# Mutating a minibinder against an actinomycete flavodoxin-like protein

The target was a flavodoxin-like fold domain-containing protein from Actinomycetes.

Target sequence: MSSLVVVSHPDPGSLTQHAARSVAEALRATGEPVEFADLAAEGFDPSFGTADLDLFRGTGEMPDDVATEQRRIDRADHLVVVFPMYWWSFPALLKGWIDRVFVNHWAYEFSPGGSFEAKLGRLTVHLLVVAGDDAESFRRHGVDVAVGTQIERGIIEYCGATLGSTTFLYSSDTRSSEELATDVRRIAGDLTARIADHEPAAV

Starting binder sequence: MKKRAGSVEAEALELKKDGKRIEVIFRLRDGEKSVVGKVKMPRNMDSLVLHMIASRIARGAGFEETAEDAREALEKLIEEARR

This is the structural model for those sequences.
């Protein structure tokens, strides 16, 4: 079993980055391979451009930077995506990574004439979302439902992957550093245990 | 098996499924217009995801005024097939 931890946050000292590293550290402690991808530090370009559009239209090839990310994910059985909730959604950097990486010919196969194959059936995806607000506010405003529609179903299930977990690190704006650190440790432990108990689906 | 929506008929020409996956080779027909396609996906996909996939297939198949009927017929077909 191997895992890829992907983090999207511009500040290496942020809670988001800390949570991502804590998860990676906990996973490594089990003795399993863990790869870490810091999209901001690596300078991943989130802008869907003409090369991406050419691929979408069937007139171009997979861009090299996109193919590199796809090979990174192909080496993993579990993908852990760690990000702050911006505008009740992905931050732009992570959304651009999704837009450019989770595409035809890798994530799914859509052919002229209307055929479709979801291709990521081997992958289990886990979301760890850092949120400034609390759980009551998210439930009251339907933010958890929106994440379900946009991300869990619209991206993960559409591509055929399994949703392993969605975890919110709530109240990041109002809780003490000690409370948050304790919660991060609990979350990393819970996720590690879940991944250790999971067997990959047969292909 | 066959499903219909408006003037569009969807028919399963070949069906393979197990506990986790489904593959359907289907025909969509609207009068003289006929398209054969294939869908391969997890069997237990959320109905919203199935709707999205069926919609993309119907648009790709080139039905004009009846594209929504094609989506509906295909969605009904896959729903029945995956039971």
């Amino acid at each position: 079993m191997s895992s890829l931890v992907v983090v999207s946050h511009p500040d290496p000292g942020s809670l988001t980055q800390h949570a991502a590293r804590s998860v990676a550290e906990a996973l490594r402690a089990t003795g399993e391979p863990v790869e870490f991808a810091d999209l901001a530090a690596e300078g991943f370009d989130p802008s869907f451009g003409t090369a991406d559009l050419d691929l979408f239209r069937g007139t171009g090839e997979m861009p090299d930077d996109v193919a590199t990310e796809q090979r990174r994910i192909d080496r993993a059985d579990h993908l852990v995506v760690v990000f702050p909730m911006y505008w009740w959604s992905f931050p732009a950097l992570l959304k651009g990574w999704i837009d450019r990486v989770f595409v035809n010919h890798w994530a799914y196969e859509f052919s002229p004439g209307g055929s479709f194959e979801a291709k990521l059936g081997r992958l289990t995806v886990h979301l760890l979302v850092v949120a400034g607000d609390d759980a009551e506010s998210f439930r009251r405003h339907g933010v958890d439902v929106a994440v379900g529609t946009q991300i869990e179903r619209g991206i993960i299930e559409y591509c055929g992957a399994t949703l392993g977990s969605t975890t919110f690190l709530y109240s990041s704006d109002t809780r003490s550093s000690e409370e948050l650190a304790t919660d991060v440790r609990r979350i990393a432990g819970d996720l590690t245990a879940r991944i250790a108990d999971h067997e990959p689906a047969a292909v | 098996m066959k499903k219909r929506a408006g003037s569009v008929e969807a028919e399963a020409l070949e069906l393979k499924k197990d506990g986790k996956r489904i593959e359907v080779i289907f025909r969509l027909r609207d009068g003289e217009k006929s398209v054969v396609g294939k869908v391969k996906m997890p069997r237990n996909m959320d109905s919203l995801v199935l709707h999205m996939i069926a919609s993309r297939i119907a648009r790709g198949a080139g039905f004009e005024e009846t594209a929504e009927d094609a989506r509906e017929a295909l969605e009904k077909l896959i729903e029945e097939a995956r039971r």

Every structure and binding outcome described here came from computation, and none from measurement.

## The pairing strand and its surroundings

The binder variant Val39Ala/Lys40Leu/Leu48Ile/Arg56Tyr was predicted to be strongly affinity-reducing. In the binder's fourth strand, Leu40 kept the backbone hydrogen bonds to target Phe116 and Ala118 but lost the salt bridge to target Glu117, while position 39 remained peripheral. In the first helix, Ile48 drew back from target Arg153, and Tyr56 lost arginine's hydrogen bonds to target Tyr108 and Tyr158. These polar losses offered a plausible, though combined, explanation.

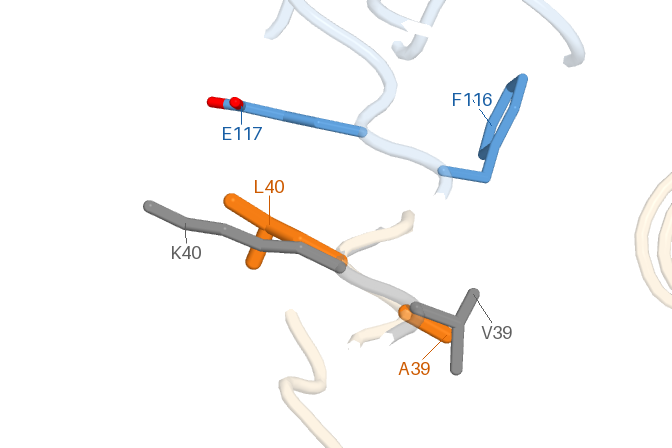
Lys40Leu and Val39Ala beside target Phe116 and Glu117, with old side chains gray, new ones orange and target residues blue. In every panel, a dashed line is a polar contact in that particular model; the text counts only contacts that most of the models share.

Relative to the parent sequence, Arg21Tyr/Pro42Phe made the binder a poorer predicted partner. Tyr21, in the third strand, exchanged packing against target Val203 for a hydrogen bond to the target's Gly160 backbone. Phe42 extended proline's contact with Gly160 to target Glu157 and Ala161. The added contacts did not explain the decline, although losing proline's rigidity may have mattered.

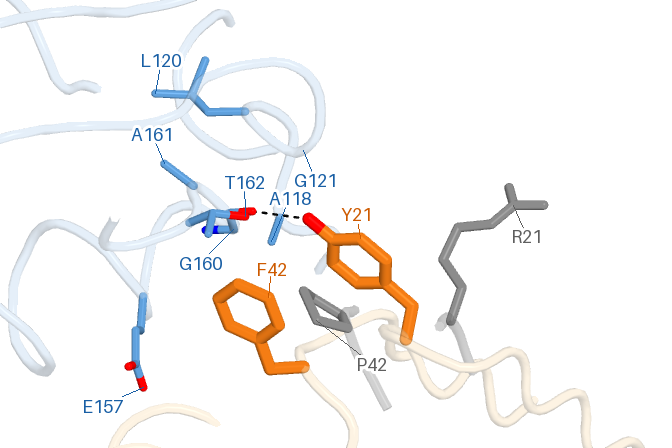
Pro42Phe and Arg21Tyr near target Glu157, Gly160 and Ala161.

With Lys20Ala/Arg21Glu/Gly37Asp/Met52Tyr, computed binding fell far below that of the parent sequence. The complex could not be modelled reliably, so the new contacts were unknown. Binder Gly37 had lain beside target Ser115 and Met52 against target Tyr158, and larger side chains may have crowded either site.

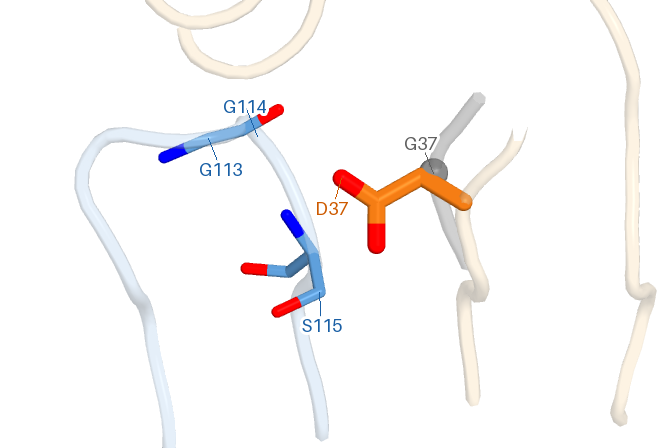
Gly37Asp beside target Gly113, Gly114 and Ser115.

Carrying Lys20Arg/Arg21Lys/Lys40Arg/Ile53Leu, the binder was predicted to hold the target much less firmly. Arg40 preserved the salt bridge to target Glu117, and Arg20 only grazed target Ala202. However, Lys21 retreated from target Val203, and Leu53 in the helix kept target Phe116 but lost Tyr158. Even conservative mutations could therefore disturb packing.

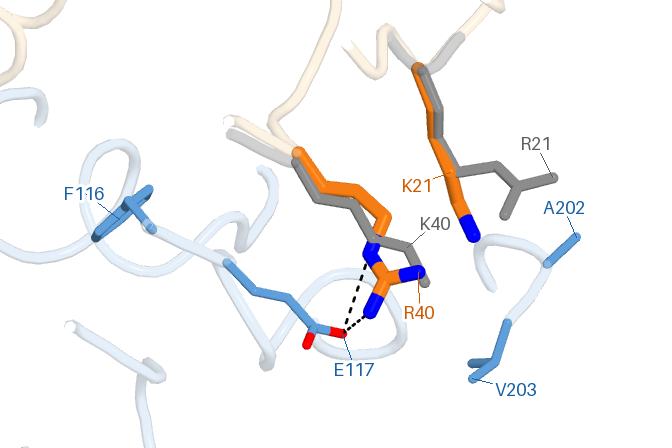
Lys40Arg and Arg21Lys with target Phe116, Glu117, Ala202 and Val203.

The modelled grip of the Val35Ile/Val36Glu/Lys40Ile/Leu48Tyr variant loosened. Binder strand positions 35 and 36 still only brushed target Gly113. Ile40 could not form the salt bridge to target Glu117, and Tyr48 gave up leucine's packing on target Arg153. Either loss could have contributed.

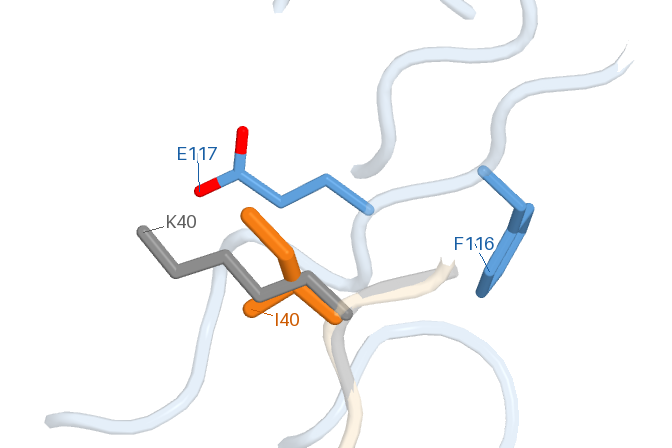
Lys40Ile opposite target Phe116 and Glu117.

## The loops and flanking positions

Predicted affinity improved after Met45Ala, which entered the parent sequence. In the loop preceding the binder's helix, methionine had made glancing contacts with target Ala118, Glu157, Tyr158 and Gly160. Alanine packed against Glu157, suggesting that the shorter side chain let the loop settle closer, although binder Val49 lost its packing on Tyr158.

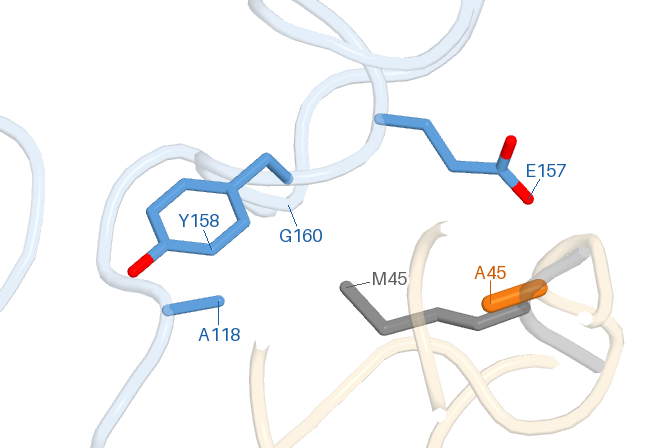
Met45Ala among target Ala118, Glu157, Tyr158 and Gly160.

The Lys20Arg/Gly37Ala variant was predicted to be affinity-enhancing, and both mutations were carried forward. Loop position 20 made no lasting contact as either residue, whereas Ala37 packed against target Gly114 and Ser115, which glycine had only skimmed. Binder Val49 also regained target Tyr158, and Arg56 hydrogen-bonded to target Tyr108. A methyl group plausibly filled a small gap and stiffened the strand, but its effect was not isolated.

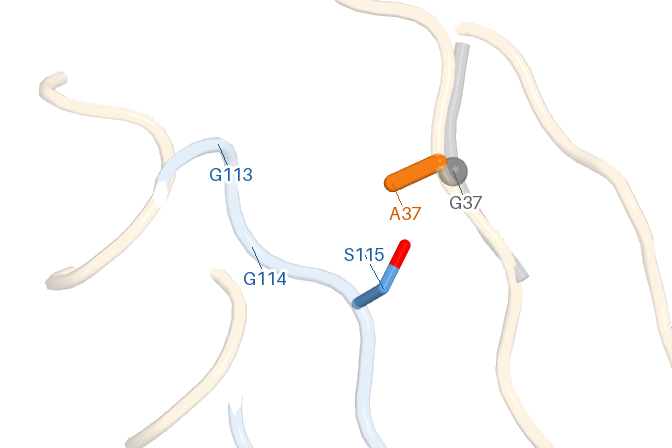
Gly37Ala alongside target Gly113, Gly114 and Ser115.

Compared with the parent sequence, Ala12Val gave a roughly equivalent predicted binder and was not retained. Neither residue at this position in the second strand engaged the target.

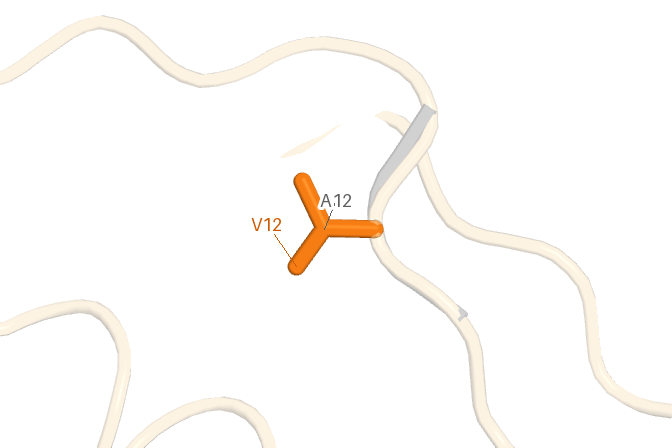
Ala12Val, with no target residue near enough to be drawn.

Arg20Tyr/Pro42Gln brought computed binding down. Position 20 stayed clear of the target, while Gln42 added hydrogen bonds to the backbone of target Gly160 and Ala161. Elsewhere, binder Val49 lost target Tyr158, and binder Gly60 lost its backbone hydrogen bond to target Gly113. Replacing proline may have gained local contacts at the expense of the wider fit.

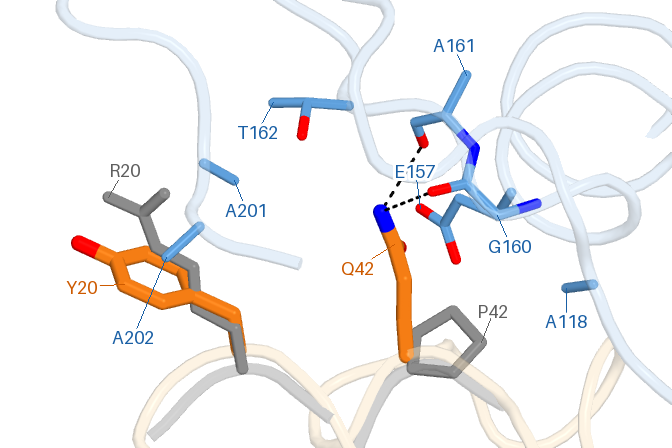
Pro42Gln and Arg20Tyr near target Gly160, Ala161 and Ala202.

## The helix and the adjoining strand

With Leu48Asp, the binder was expected to hold the target about as firmly, and the parent sequence stood. Leucine by then only grazed target Thr149, whereas aspartate formed a salt bridge with target Arg153. The loss of hydrogen bonds from binder Arg56 to target Tyr108 and from binder Gly60 to target Gly113 may have offset this gain.

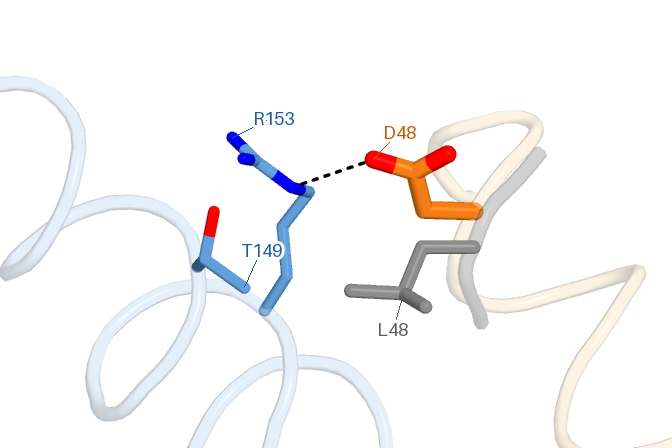
Leu48Asp near target Thr149 and Arg153.

The predicted grip of the Ala45His/Gly60Gln variant weakened. His45, like the alanine in the parent sequence, scarcely reached target Glu157. Gln60 packed on target Phe110 but lost the backbone bond to target Gly113, while binder Arg56 left target Tyr108 and Val49 left target Tyr158. A side chain at position 60 may have pushed the helix away.

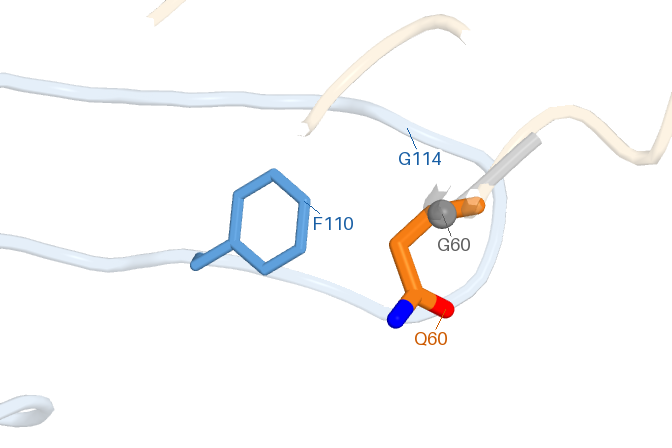
Gly60Gln beside target Phe110 and Gly114.

Computed affinity rose after Lys38Arg/Met41Ile/Ala45Met/Leu48Asp, and this variant became the parent sequence. Arg38 preserved the backbone-mediated bonds to target Ser115 and Phe116. Ile41 packed on Phe116, whereas methionine had only brushed target Ala118, and binder Arg20 now rested against target Ala202. The restored Met45 and Asp48 made only marginal contacts. Binder Asp46 lost its salt bridge to target Arg153 and its backbone bond to target Glu157, whose like charge now lay nearby, and Arg56 lost its bond to target Tyr108. The strand-favoring, hydrophobic Ile41 was a plausible source of the gain, but it was never tested alone.

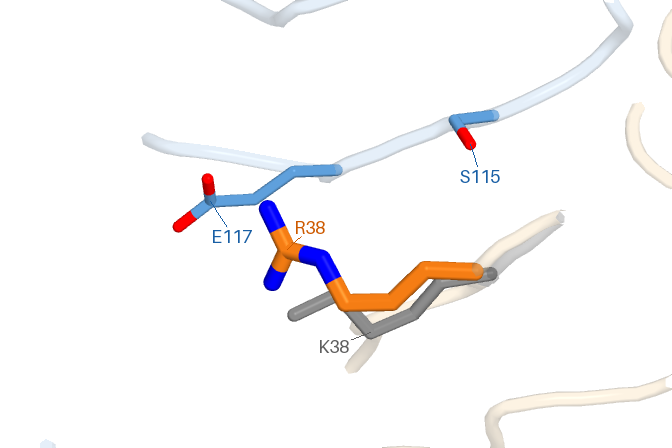
Lys38Arg near target Ser115 and Glu117.

## Around the target's glycine loop and Phe116

The Phe26Ala/Met52Asp/Ile53Leu/Ala61Ile variant was predicted to reduce affinity sharply, and no dependable arrangement of the complex emerged. In the parent sequence, binder Ile53 had packed on target Phe116 and Tyr158, while the other three residues touched the target lightly. Removing a large aromatic group and placing a charge near Tyr158 could have disrupted the fold or the interface.

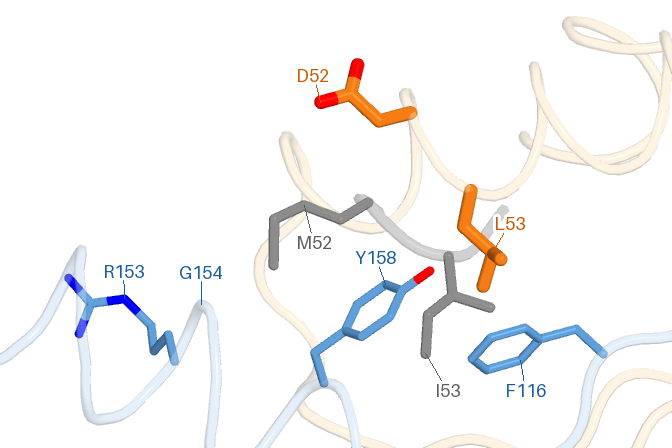
Ile53Leu and Met52Asp with target Phe116, Arg153, Gly154 and Tyr158.

Relative to the parent sequence, Phe26Thr/Ala61Thr produced a much poorer predicted binder. Position 26, in the third strand, and position 61, in the helix, lost their light contacts with the target's Gly113–Gly114 loop. Binder Ala37 also lost target Ser115, and Gly60 its bond to Gly113. So large an effect from marginal contacts suggested that the original residues supported the binder's shape.

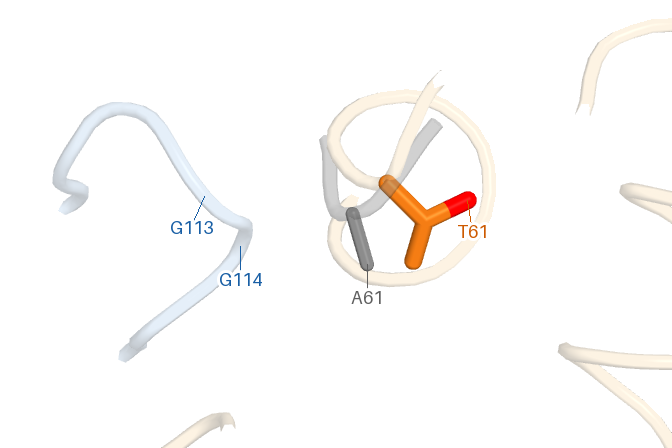
Ala61Thr next to target Gly113 and Gly114.

Arg21Met/Val35Tyr/Arg38Thr/Ile57Gln sent modelled binding steeply down. Met21 remained peripheral, and Thr38 kept the strand pairing. Tyr35 and Gln57 gained hydrogen bonds to the backbones of target Gly113 and Gly114, respectively, and binder Arg20 and Asp48 found new polar partners. However, packing on target Gly114, Ser115 and Ala202 diminished, and the bond from binder Gly60 disappeared. Polar glutamine probably suited the surface of target Phe116 less well than isoleucine.

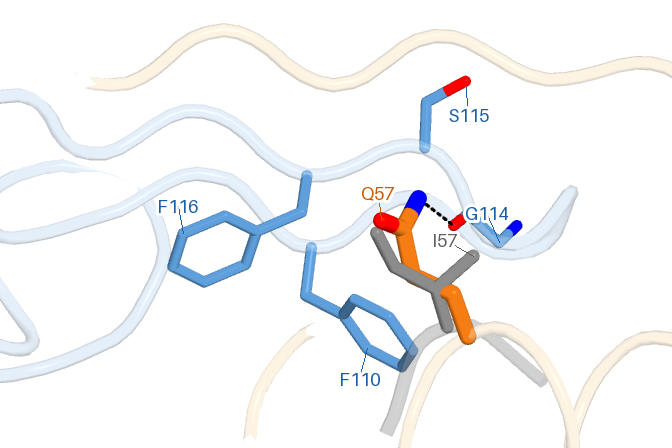
Ile57Gln among target Phe110, Gly114, Ser115 and Phe116.

With Val39Trp/Lys40Tyr, the binder was predicted to hold the target far less firmly. Trp39 went beyond valine's slight contact, packing on target Ser115 and Phe116 and hydrogen-bonding to the target's Gly114 backbone. Tyr40 lost the salt bridge to target Glu117, and binder Gly60 again lost target Gly113. The extra aromatic contact apparently did not compensate.

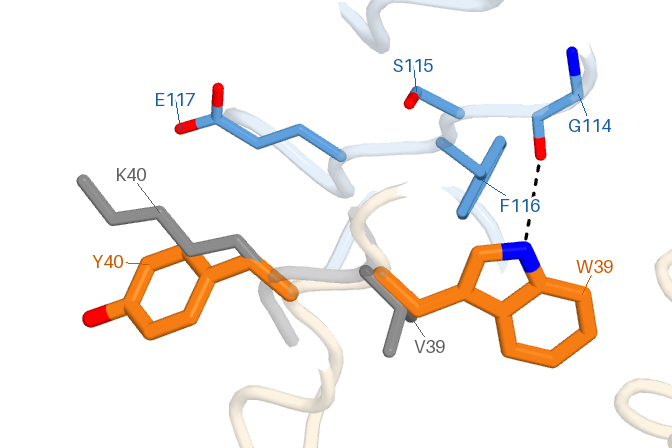
Lys40Tyr and Val39Trp against target Gly114, Ser115, Phe116 and Glu117.

## The resulting interface

The best design differed from the start by Lys20Arg/Gly37Ala/Lys38Arg/Met41Ile/Leu48Asp, position 45 having returned to methionine. It was predicted to bind far better than the starting binder, through a confidently modelled interface.

Final binder sequence: MKKRAGSVEAEALELKKDGRRIEVIFRLRDGEKSVVARVKIPRNMDSDVLHMIASRIARGAGFEETAEDAREALEKLIEEARR

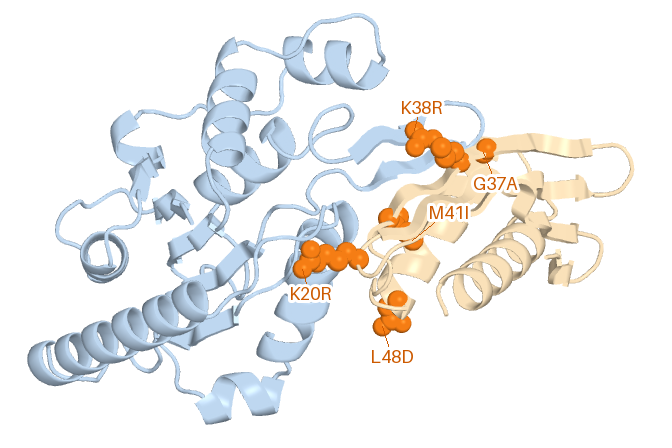
The final complex, with the target pale blue, the binder pale orange and side chains that differ from the start as orange spheres.

The predictions favored a binder strand that paired through the backbone of positions 38 and 40 with target Ser115, Phe116 and Ala118. Along it, they favored a small alanine at 37, lysine at 40 opposite target Glu117, isoleucine at 41 against target Phe116, and proline at 42 beside target Gly160. In the helix, hydrophobic Val49, Ile53 and Ile57 covered target Tyr158 and Phe116, Arg56 packed on target Tyr108 and Phe110 while hydrogen-bonding to Tyr158, and Gly60 allowed a close approach to target Gly113. Binder positions 12 and 48 tolerated the single mutations tried, and the preference at 45 appeared to depend on context.

The predictions disfavored variants that replaced binder Phe26, Lys40, Pro42 or Ile53, put bulk at 39 or 60, or made 52 or 57 polar, although all these mutations came in combinations. Extra hydrogen bonds or aromatic contacts did not raise predicted affinity where the existing close fit was disturbed.